Target, an allene oxide cyclase barrel-like domain-containing protein from Acidobacteriota: MRSTTRYFGLSLEVILLLASLGTTAFAKNPTCSEVGGAILTNIGGFGQIDGHPTTLGPATGDLKGAVGVEIKDVNQSSTVITVQHHWVTENGDTLNIDEAQAAGMFLPNSALFAITDYKITLSGGTGRFANATGQMNAIGEVDFSTGHAILRYSGQICYSAQERR

Starting minibinder, 85 residues: SVLLFMAMLEFGKMLGPDGEAFEEFRNLVMQFMKDLPTDDEKEKQKIAGEVVKKVIEMKRDAGLSPKDLVKDFKEFLKEELPKLQ

This is the structural model for those sequences.
Amino acid sequence: MRSTTRYFGLSLEVILLLASLGTTAFAKNPTCSEVGGAILTNIGGFGQIDGHPTTLGPATGDLKGAVGVEIKDVNQSSTVITVQHHWVTENGDTLNIDEAQAAGMFLPNSALFAITDYKITLSGGTGRFANATGQMNAIGEVDFSTGHAILRYSGQICYSAQERR
Amino acid sequence: SVLLFMAMLEFGKMLGPDGEAFEEFRNLVMQFMKDLPTDDEKEKQKIAGEVVKKVIEMKRDAGLSPKDLVKDFKEFLKEELPKLQ
């Protein structure tokens, strides 16, 4: 609830100065938080997107909610997977996550695929994420005998100060 | 290719409890794809489709040991590779 009385008593010169500082203040005051948790998903739980297999399951921790990945491509040696996560936090706000490449390797004498390097970049979203940016790292394993995937994620998200009003 | 990912998933479901069989199967498929006489990605995709089809057919042969499944797959590759030239 914003009162019109907040504009009372401001001269044109103060309004122009505040507008100049307001633009600078927008740029100066992002709120950043460290985030972390787990992704616990299964292949096929979300069906297919454009013929691409997907995962679905819970995310835990600071970005608790529902998460899935779209698997868009796998290189010839099966060491790099082109992926895009789709993520909804428990209050309904969504993260807009960039397409990325995850690197990994099959473990010896097993159906376990270790994910060793995967950078998750957040470029906006909805609600509290509307103008958010972020970078997270994820590591984990996919068990091809069950289709289960477990990843740990950690990193930082910076939120726009305007989303706190 | 996405077809290779789907083949690996079927390999895992079929052979996963026998990790040595899974690794041997994976290595056979990857070496076969690496040794193909074509650099055309569309032709590689077609050939990958035939490999996936074979994996599904082997799944229908329930009751074979993982080692017998790998043996049958080796014979499939041996018979089919000359025909792909």

The site spans target strands bearing Ile43, Pro53, Ile71, Val74 and Phe106, and loops bearing Asn109, Ser110, Ala111 and Phe144. The binder meets it mainly through its N-terminus and first two helices. Structures and outcomes alike are computed, not measured in an assay. The starting design serves as the reference until a variant is carried forward.

## Variant 1

Compared with the reference, p.Phe22Thr produces much looser predicted binding. Binder Phe22, in helix 2, rests against target Phe106 and Ala111. The variant has no reliable pose; threonine is probably too small and polar to replace the ring.

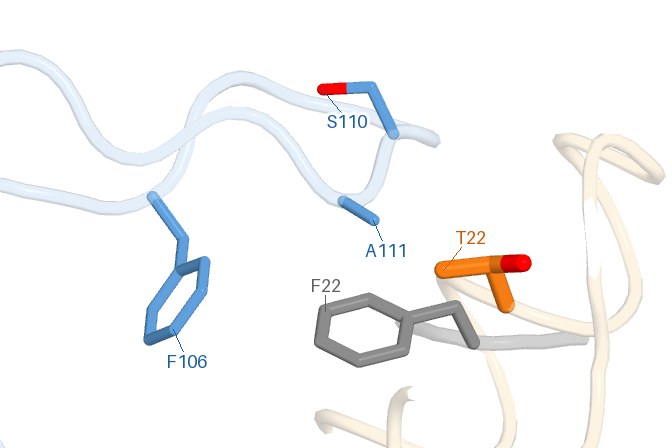
p.Phe22Thr on the reference pose near target Phe106 and Ala111, with the old side chain gray, the new orange and target residues blue. Each close-up shows one of several predicted models, with close polar atoms joined by dashes; a bond that most other predictions lack is treated as absent in the text.

## Variant 2

With p.Met8Phe, predicted binding goes down sharply. Binder Met8, in helix 1, contacts target Phe106 and Phe144. No dependable placement emerges, suggesting that a rigid ring fits poorly where flexible methionine sits.

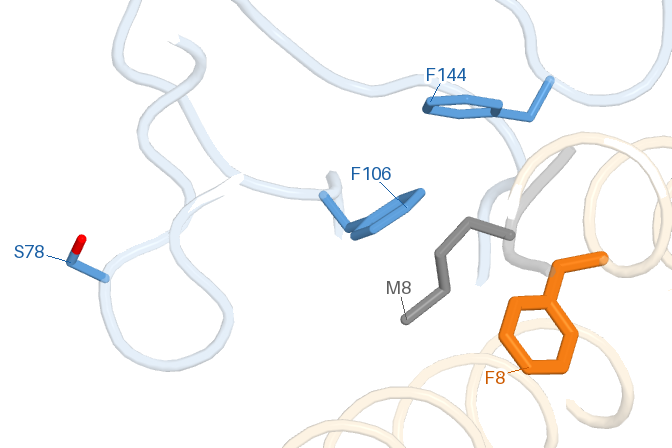
p.Met8Phe near target Phe106 and Phe144.

## Variant 3

Prediction places p.Leu9Lys/p.Arg26Ile/p.Met30Asp far below the reference, with the pose unresolved. Binder Leu9 originally meets target Ile43 and Phe144, while Arg26 and Met30 meet target Phe106 and Ser77. Lysine on a hydrophobic patch is a plausible cost, but the three effects cannot be separated.

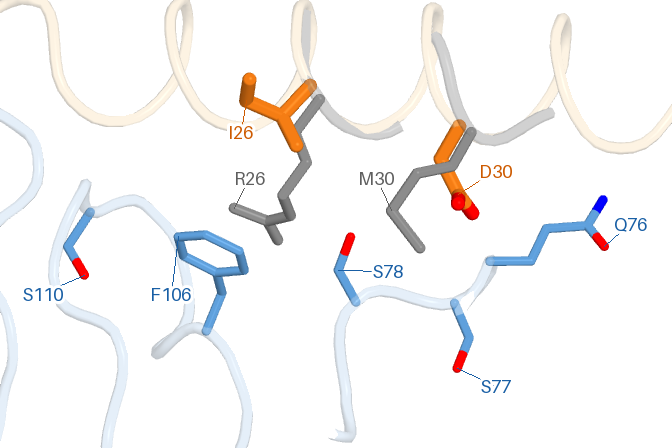
p.Arg26Ile and p.Met30Asp on the reference pose near target Ser77 and Phe106.

## Variant 4

p.Phe5Gln/p.Glu23Trp/p.Arg26Asp gives far weaker predicted binding and no trustworthy pose. In the reference, binder Phe5 lies against target Ile43, Ile71, Val74 and Phe144, and binder Glu23 hydrogen-bonds to the target Asn109 backbone. Losing either could matter, as could setting aspartate beside target Phe106.

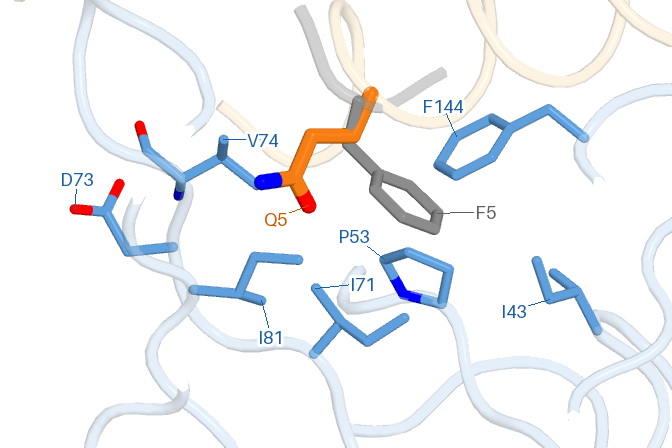
p.Phe5Gln on the reference pose near target Ile43, Ile71, Val74 and Phe144.

## Variant 5

If p.Gly12Pro/p.Glu20Ser/p.Lys44Arg is applied, binding is expected to fall steeply. Binder Gly12 grazes target Phe144 and Ser145, binder Glu20 touches target Asn109, and binder Lys44 has no lasting partner. The pose becomes uncertain. Proline may disrupt helix 1, though it is not tested alone.

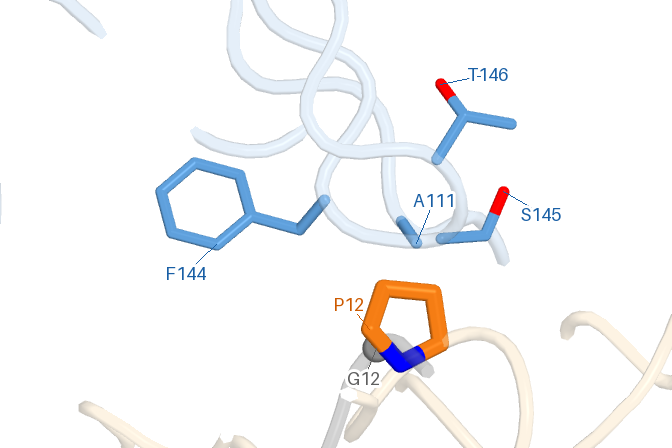
p.Gly12Pro on the reference pose near target Phe144 and Ser145.

## Variant 6

p.Phe22Arg ranks far below the reference in predicted binding and yields no reliable placement. Arginine has the length threonine lacks but brings charge to target Phe106 and Ala111, so size alone seems insufficient here.

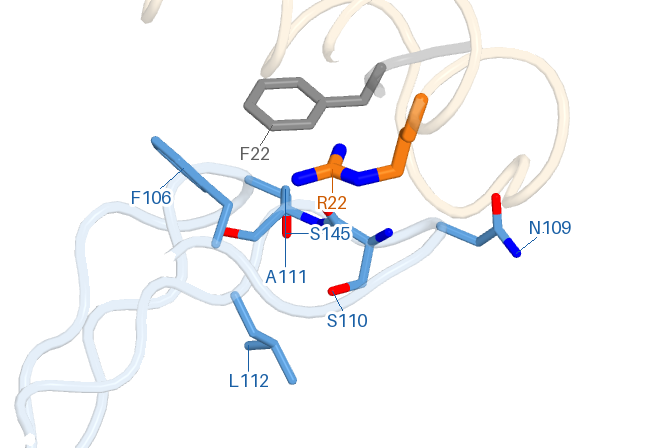
p.Phe22Arg on the reference pose near target Phe106 and Ala111.

## Variant 7

p.Met8Asp/p.Glu23Ser/p.Lys34Arg produces much looser modelled binding, with no settled pose. Aspartate puts charge beside two target phenylalanines, and serine may be too short to reach the target Asn109 backbone. Binder Lys34 only brushes target Gln76. No substitution can be singled out.

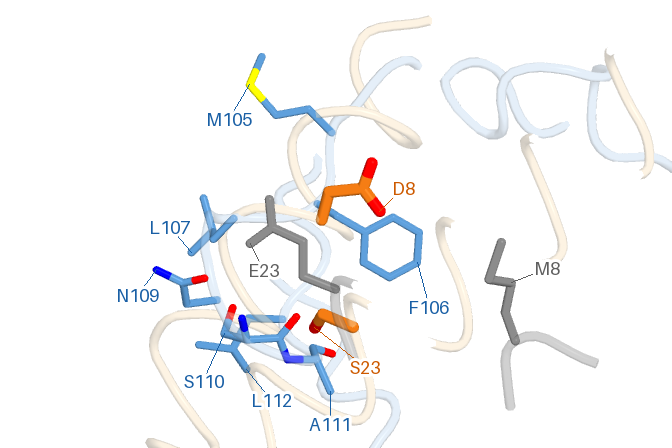
p.Met8Asp and p.Glu23Ser on the reference pose near target Phe106 and Asn109.

## Variant 8

With p.Val2Thr/p.Leu9Ile/p.Glu20Gln, predicted binding goes up. In the N-terminal loop, binder Thr2 keeps target Pro53 and Asp73, gives up His52 and Lys72, and adds Ile71. Binder Ile9 and Gln20 retain their predecessors' partners. Binder Lys13 gains a backbone-to-backbone hydrogen bond with target Phe144 and contact with Thr146, which may explain the gain. Credit belongs to the set, and all three are carried forward as the reference.

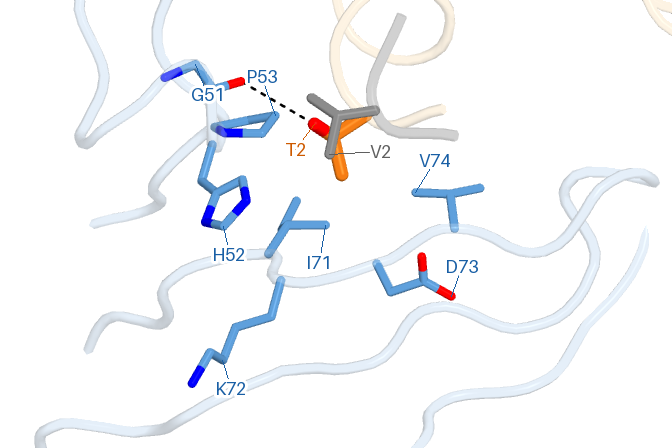
p.Val2Thr near target Pro53, Ile71 and Asp73.

## Variant 9

Prediction puts p.Phe22Trp far below the reference, without a dependable pose. Binder Phe22 now contacts target Phe144 as well as Phe106 and Ala111. Smaller, charged and larger aromatic replacements all fare badly, suggesting a space closely matched to phenylalanine.

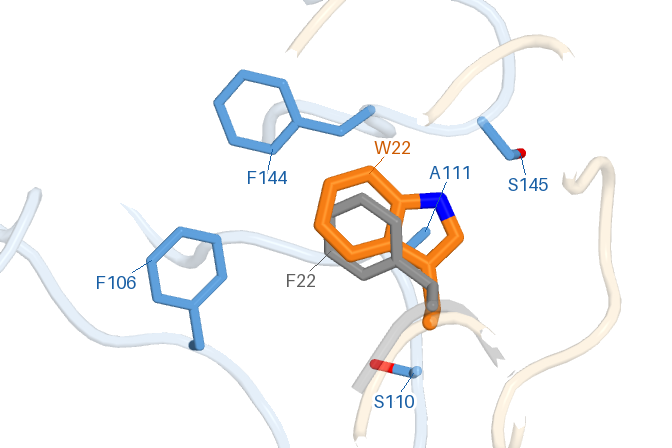
p.Phe22Trp near target Phe106, Ala111 and Phe144.

## Variant 10

p.Glu23Gln produces about equivalent predicted binding. Binder Gln23 keeps the hydrogen bond to the target Asn109 backbone but no longer packs against that residue, while binder Met8 picks up target Phe106. The charge appears dispensable for this bond. The reference is unchanged.

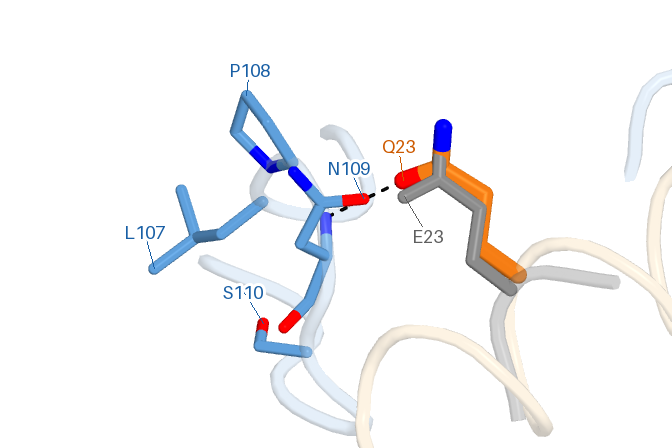
p.Glu23Gln near target Pro108 and Asn109.

## Variant 11

If p.Phe5Tyr is applied, predicted binding drops heavily and the pose becomes unreliable. Binder Phe5, in helix 1, sits among target Ile43, Ile71, Val74, Ile81 and Phe144. These nonpolar side chains probably offer an added hydroxyl neither room nor a hydrogen-bond partner.

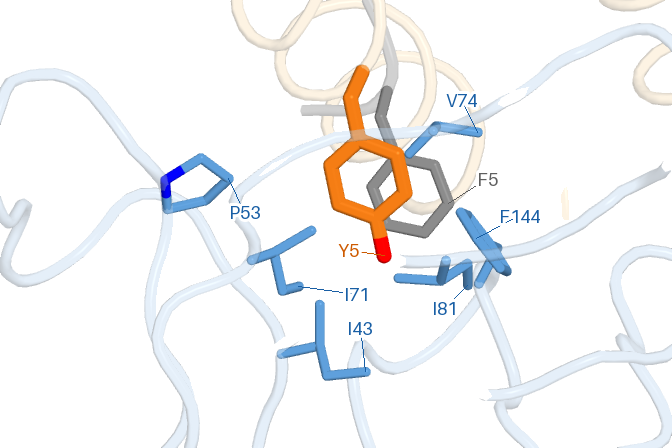
p.Phe5Tyr near target Ile43, Ile71, Val74, Ile81 and Phe144.

## Variant 12

p.Lys13Ile/p.Arg26Trp/p.Val55Tyr lands far below the reference in predicted binding, with no clear placement. Isoleucine could disturb the backbone bond between binder Lys13 and target Phe144, and tryptophan could crowd target Phe106. Binder Val55, in helix 3, has no regular target contact, so tyrosine might act through the fold. The cause remains open.

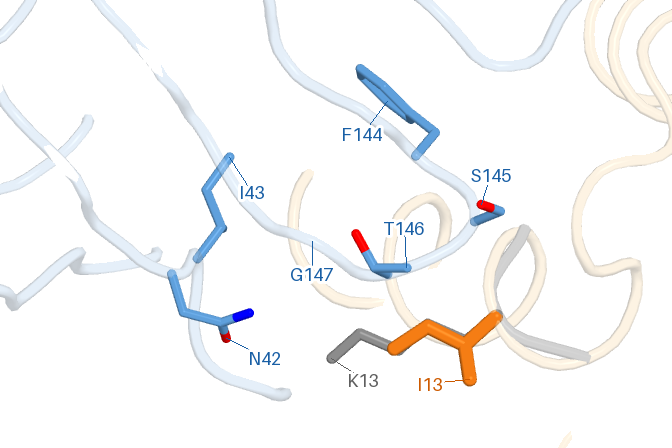
p.Lys13Ile on the reference pose near target Phe144 and Thr146.

## Variant 13

p.Glu10Thr gives much weaker predicted binding and an unresolved pose. Binder Glu10, in helix 1, touches only target Phe46, which hardly explains so large a loss. Threonine's lower helix propensity may contribute.

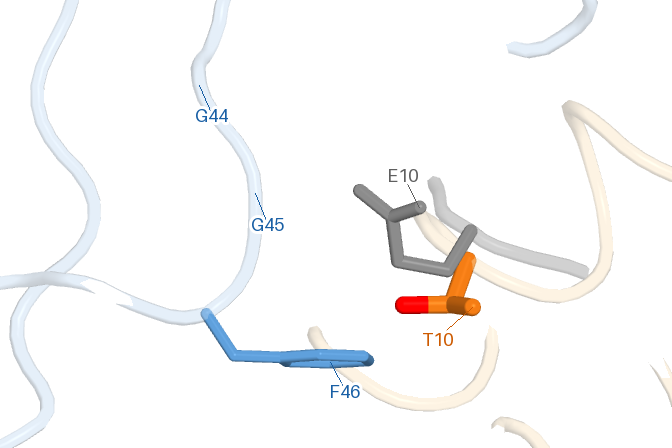
p.Glu10Thr on the reference pose near target Gly45 and Phe46.

## Variant 14

With p.Arg26Met, predicted binding rises sharply. Both side chains reach from helix 2 to target Phe106, but methionine offers a long, uncharged surface that probably suits the ring better. Binder Ser1 gains a hydrogen bond to target Asp73, and binder Phe22 and Glu23 add target Ser110 and Pro108, respectively. Binder Ile9 loses target Ile43. This variant becomes the reference.

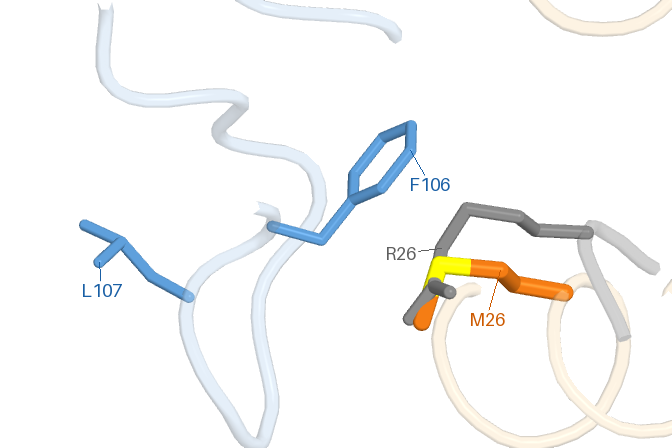
p.Arg26Met near target Phe106 and Leu107.

## Variant 15

Prediction places p.Thr2Val/p.Pro17Val/p.Glu23Val far below the reference, with no credible pose. Binder position 2 reverts to its starting residue, and a loop proline that skims target Ser145 is removed. Binder Val23 has no polar group for the side-chain bond to target Asn109, a plausible but unisolated cause.

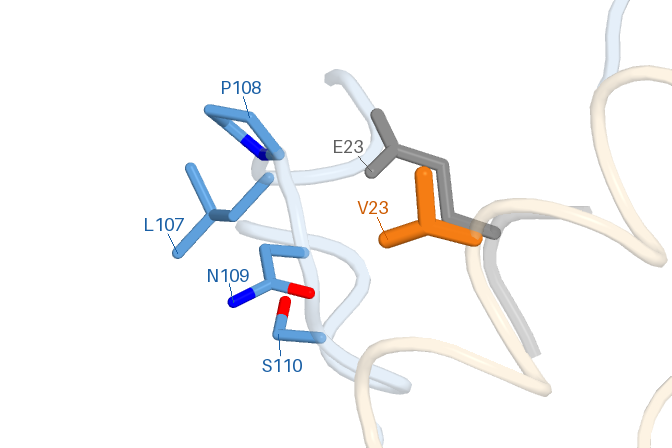
p.Glu23Val on the reference pose near target Pro108 and Asn109.

## Variant 16

p.Met26Thr produces far looser predicted binding, in a different pose. Binder Thr26 leaves target Phe106 for Phe144 and Ser145, hydrogen-bonding to the Phe144 backbone. The new bond evidently does not compensate; threonine may be too short to hold the original arrangement.

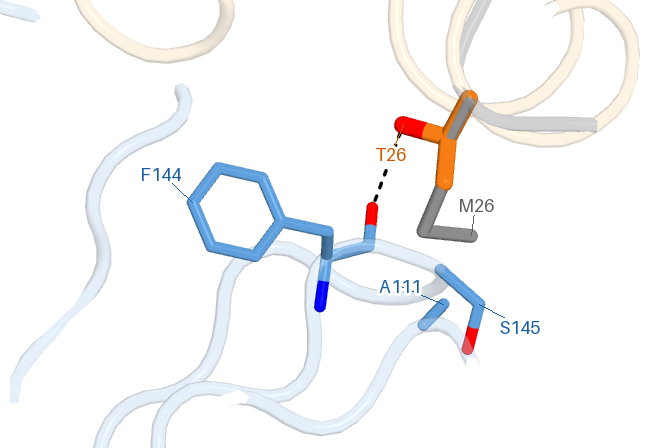
p.Met26Thr near target Phe144 and Ser145, with the old binder laid onto the new pose.

## Variant 17

If p.Ile9Phe is applied, binding is expected to go down steeply. Binder Ile9 touches target Phe144, and the ring adds Ile43, Thr146 and Gly147. However, binder Lys13 loses both its backbone bond to target Phe144 and its contact with Thr146. The extra bulk seems to displace interactions worth more than it adds.

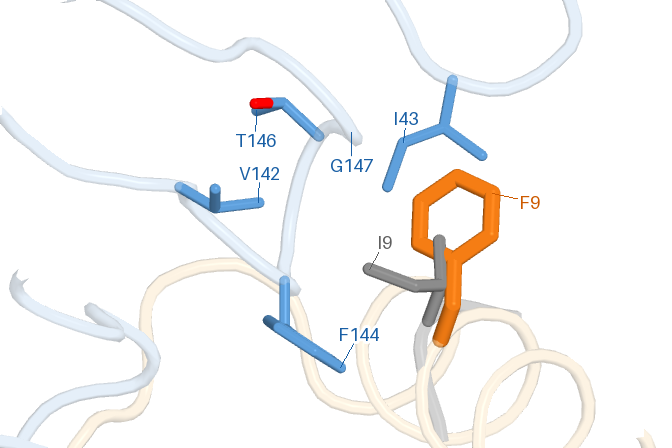
p.Ile9Phe near target Ile43, Phe144, Thr146 and Gly147.

## Variant 18

p.Glu23Gln now ranks above the reference in predicted binding. Binder Gln23 preserves the bond to the target Asn109 backbone while shedding packing against Pro108 and Asn109. Binder Ile9 regains target Ile43, and binder Phe5 loses target Ile71. The same substitution makes little difference alongside Arg26, so its benefit may depend on Met26, though the contacts do not show why. It is carried forward.

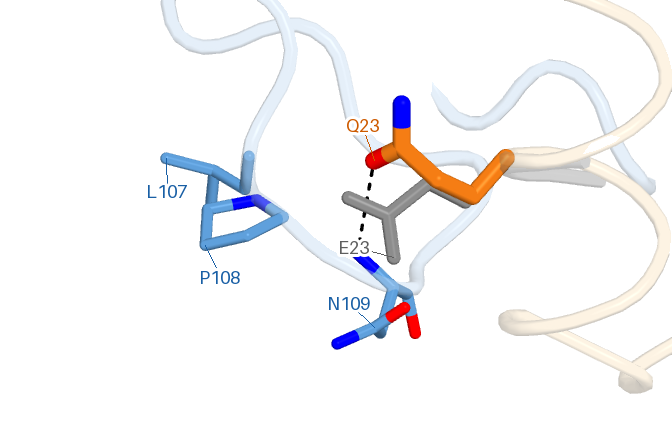
p.Glu23Gln near target Leu107, Pro108 and Asn109.

## Final design

The best design carries p.Val2Thr/p.Leu9Ile/p.Glu20Gln/p.Glu23Gln/p.Arg26Met and is predicted to bind far better than the start, with a confidently modelled interface.

Final sequence: STLLFMAMIEFGKMLGPDGQAFQEFMNLVMQFMKDLPTDDEKEKQKIAGEVVKKVIEMKRDAGLSPKDLVKDFKEFLKEELPKLQ

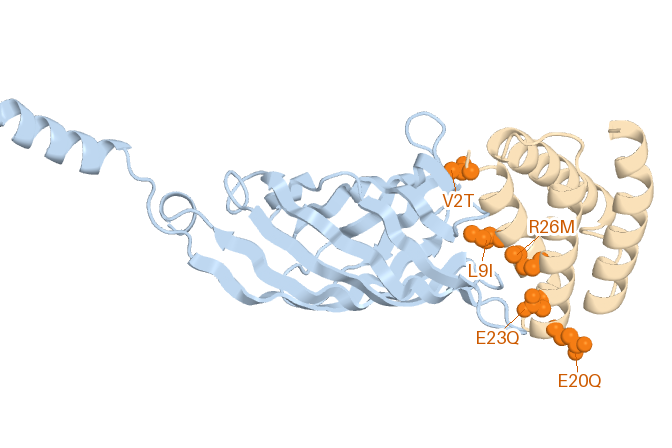
The final complex, with the target pale blue, the binder pale orange and side chains that differ from the start as orange spheres.

## What the target wants

The predictions favor a closely fitted hydrophobic core. Binder position 5 needs phenylalanine against target Ile43, Val74, Ile81 and Phe144, and position 22 needs it against target Phe106, Ala111 and Phe144. Flexible methionine suits position 8 beside target Phe144 and position 26 beside target Phe106. Position 9 prefers an aliphatic side chain such as isoleucine.

Around this core, the favored design hydrogen-bonds to the target backbone: binder Ser1 to Val74, Lys13 to Phe144, Gly19 to Ser110, Gln23 to Asn109, and Gln45 to Val74 and Gln76. Position 23 appears to want a long polar side chain, with glutamine preferred once Met26 is present. Binder Thr2 and Gln20 are supported only as part of a group.

The predictions argue against a hydroxyl on the ring at binder position 5, phenylalanine at 8 or 9, threonine at 10 or 26, and smaller, larger or charged residues at 22. Added contacts are worth little if they cost the original pose or a backbone hydrogen bond.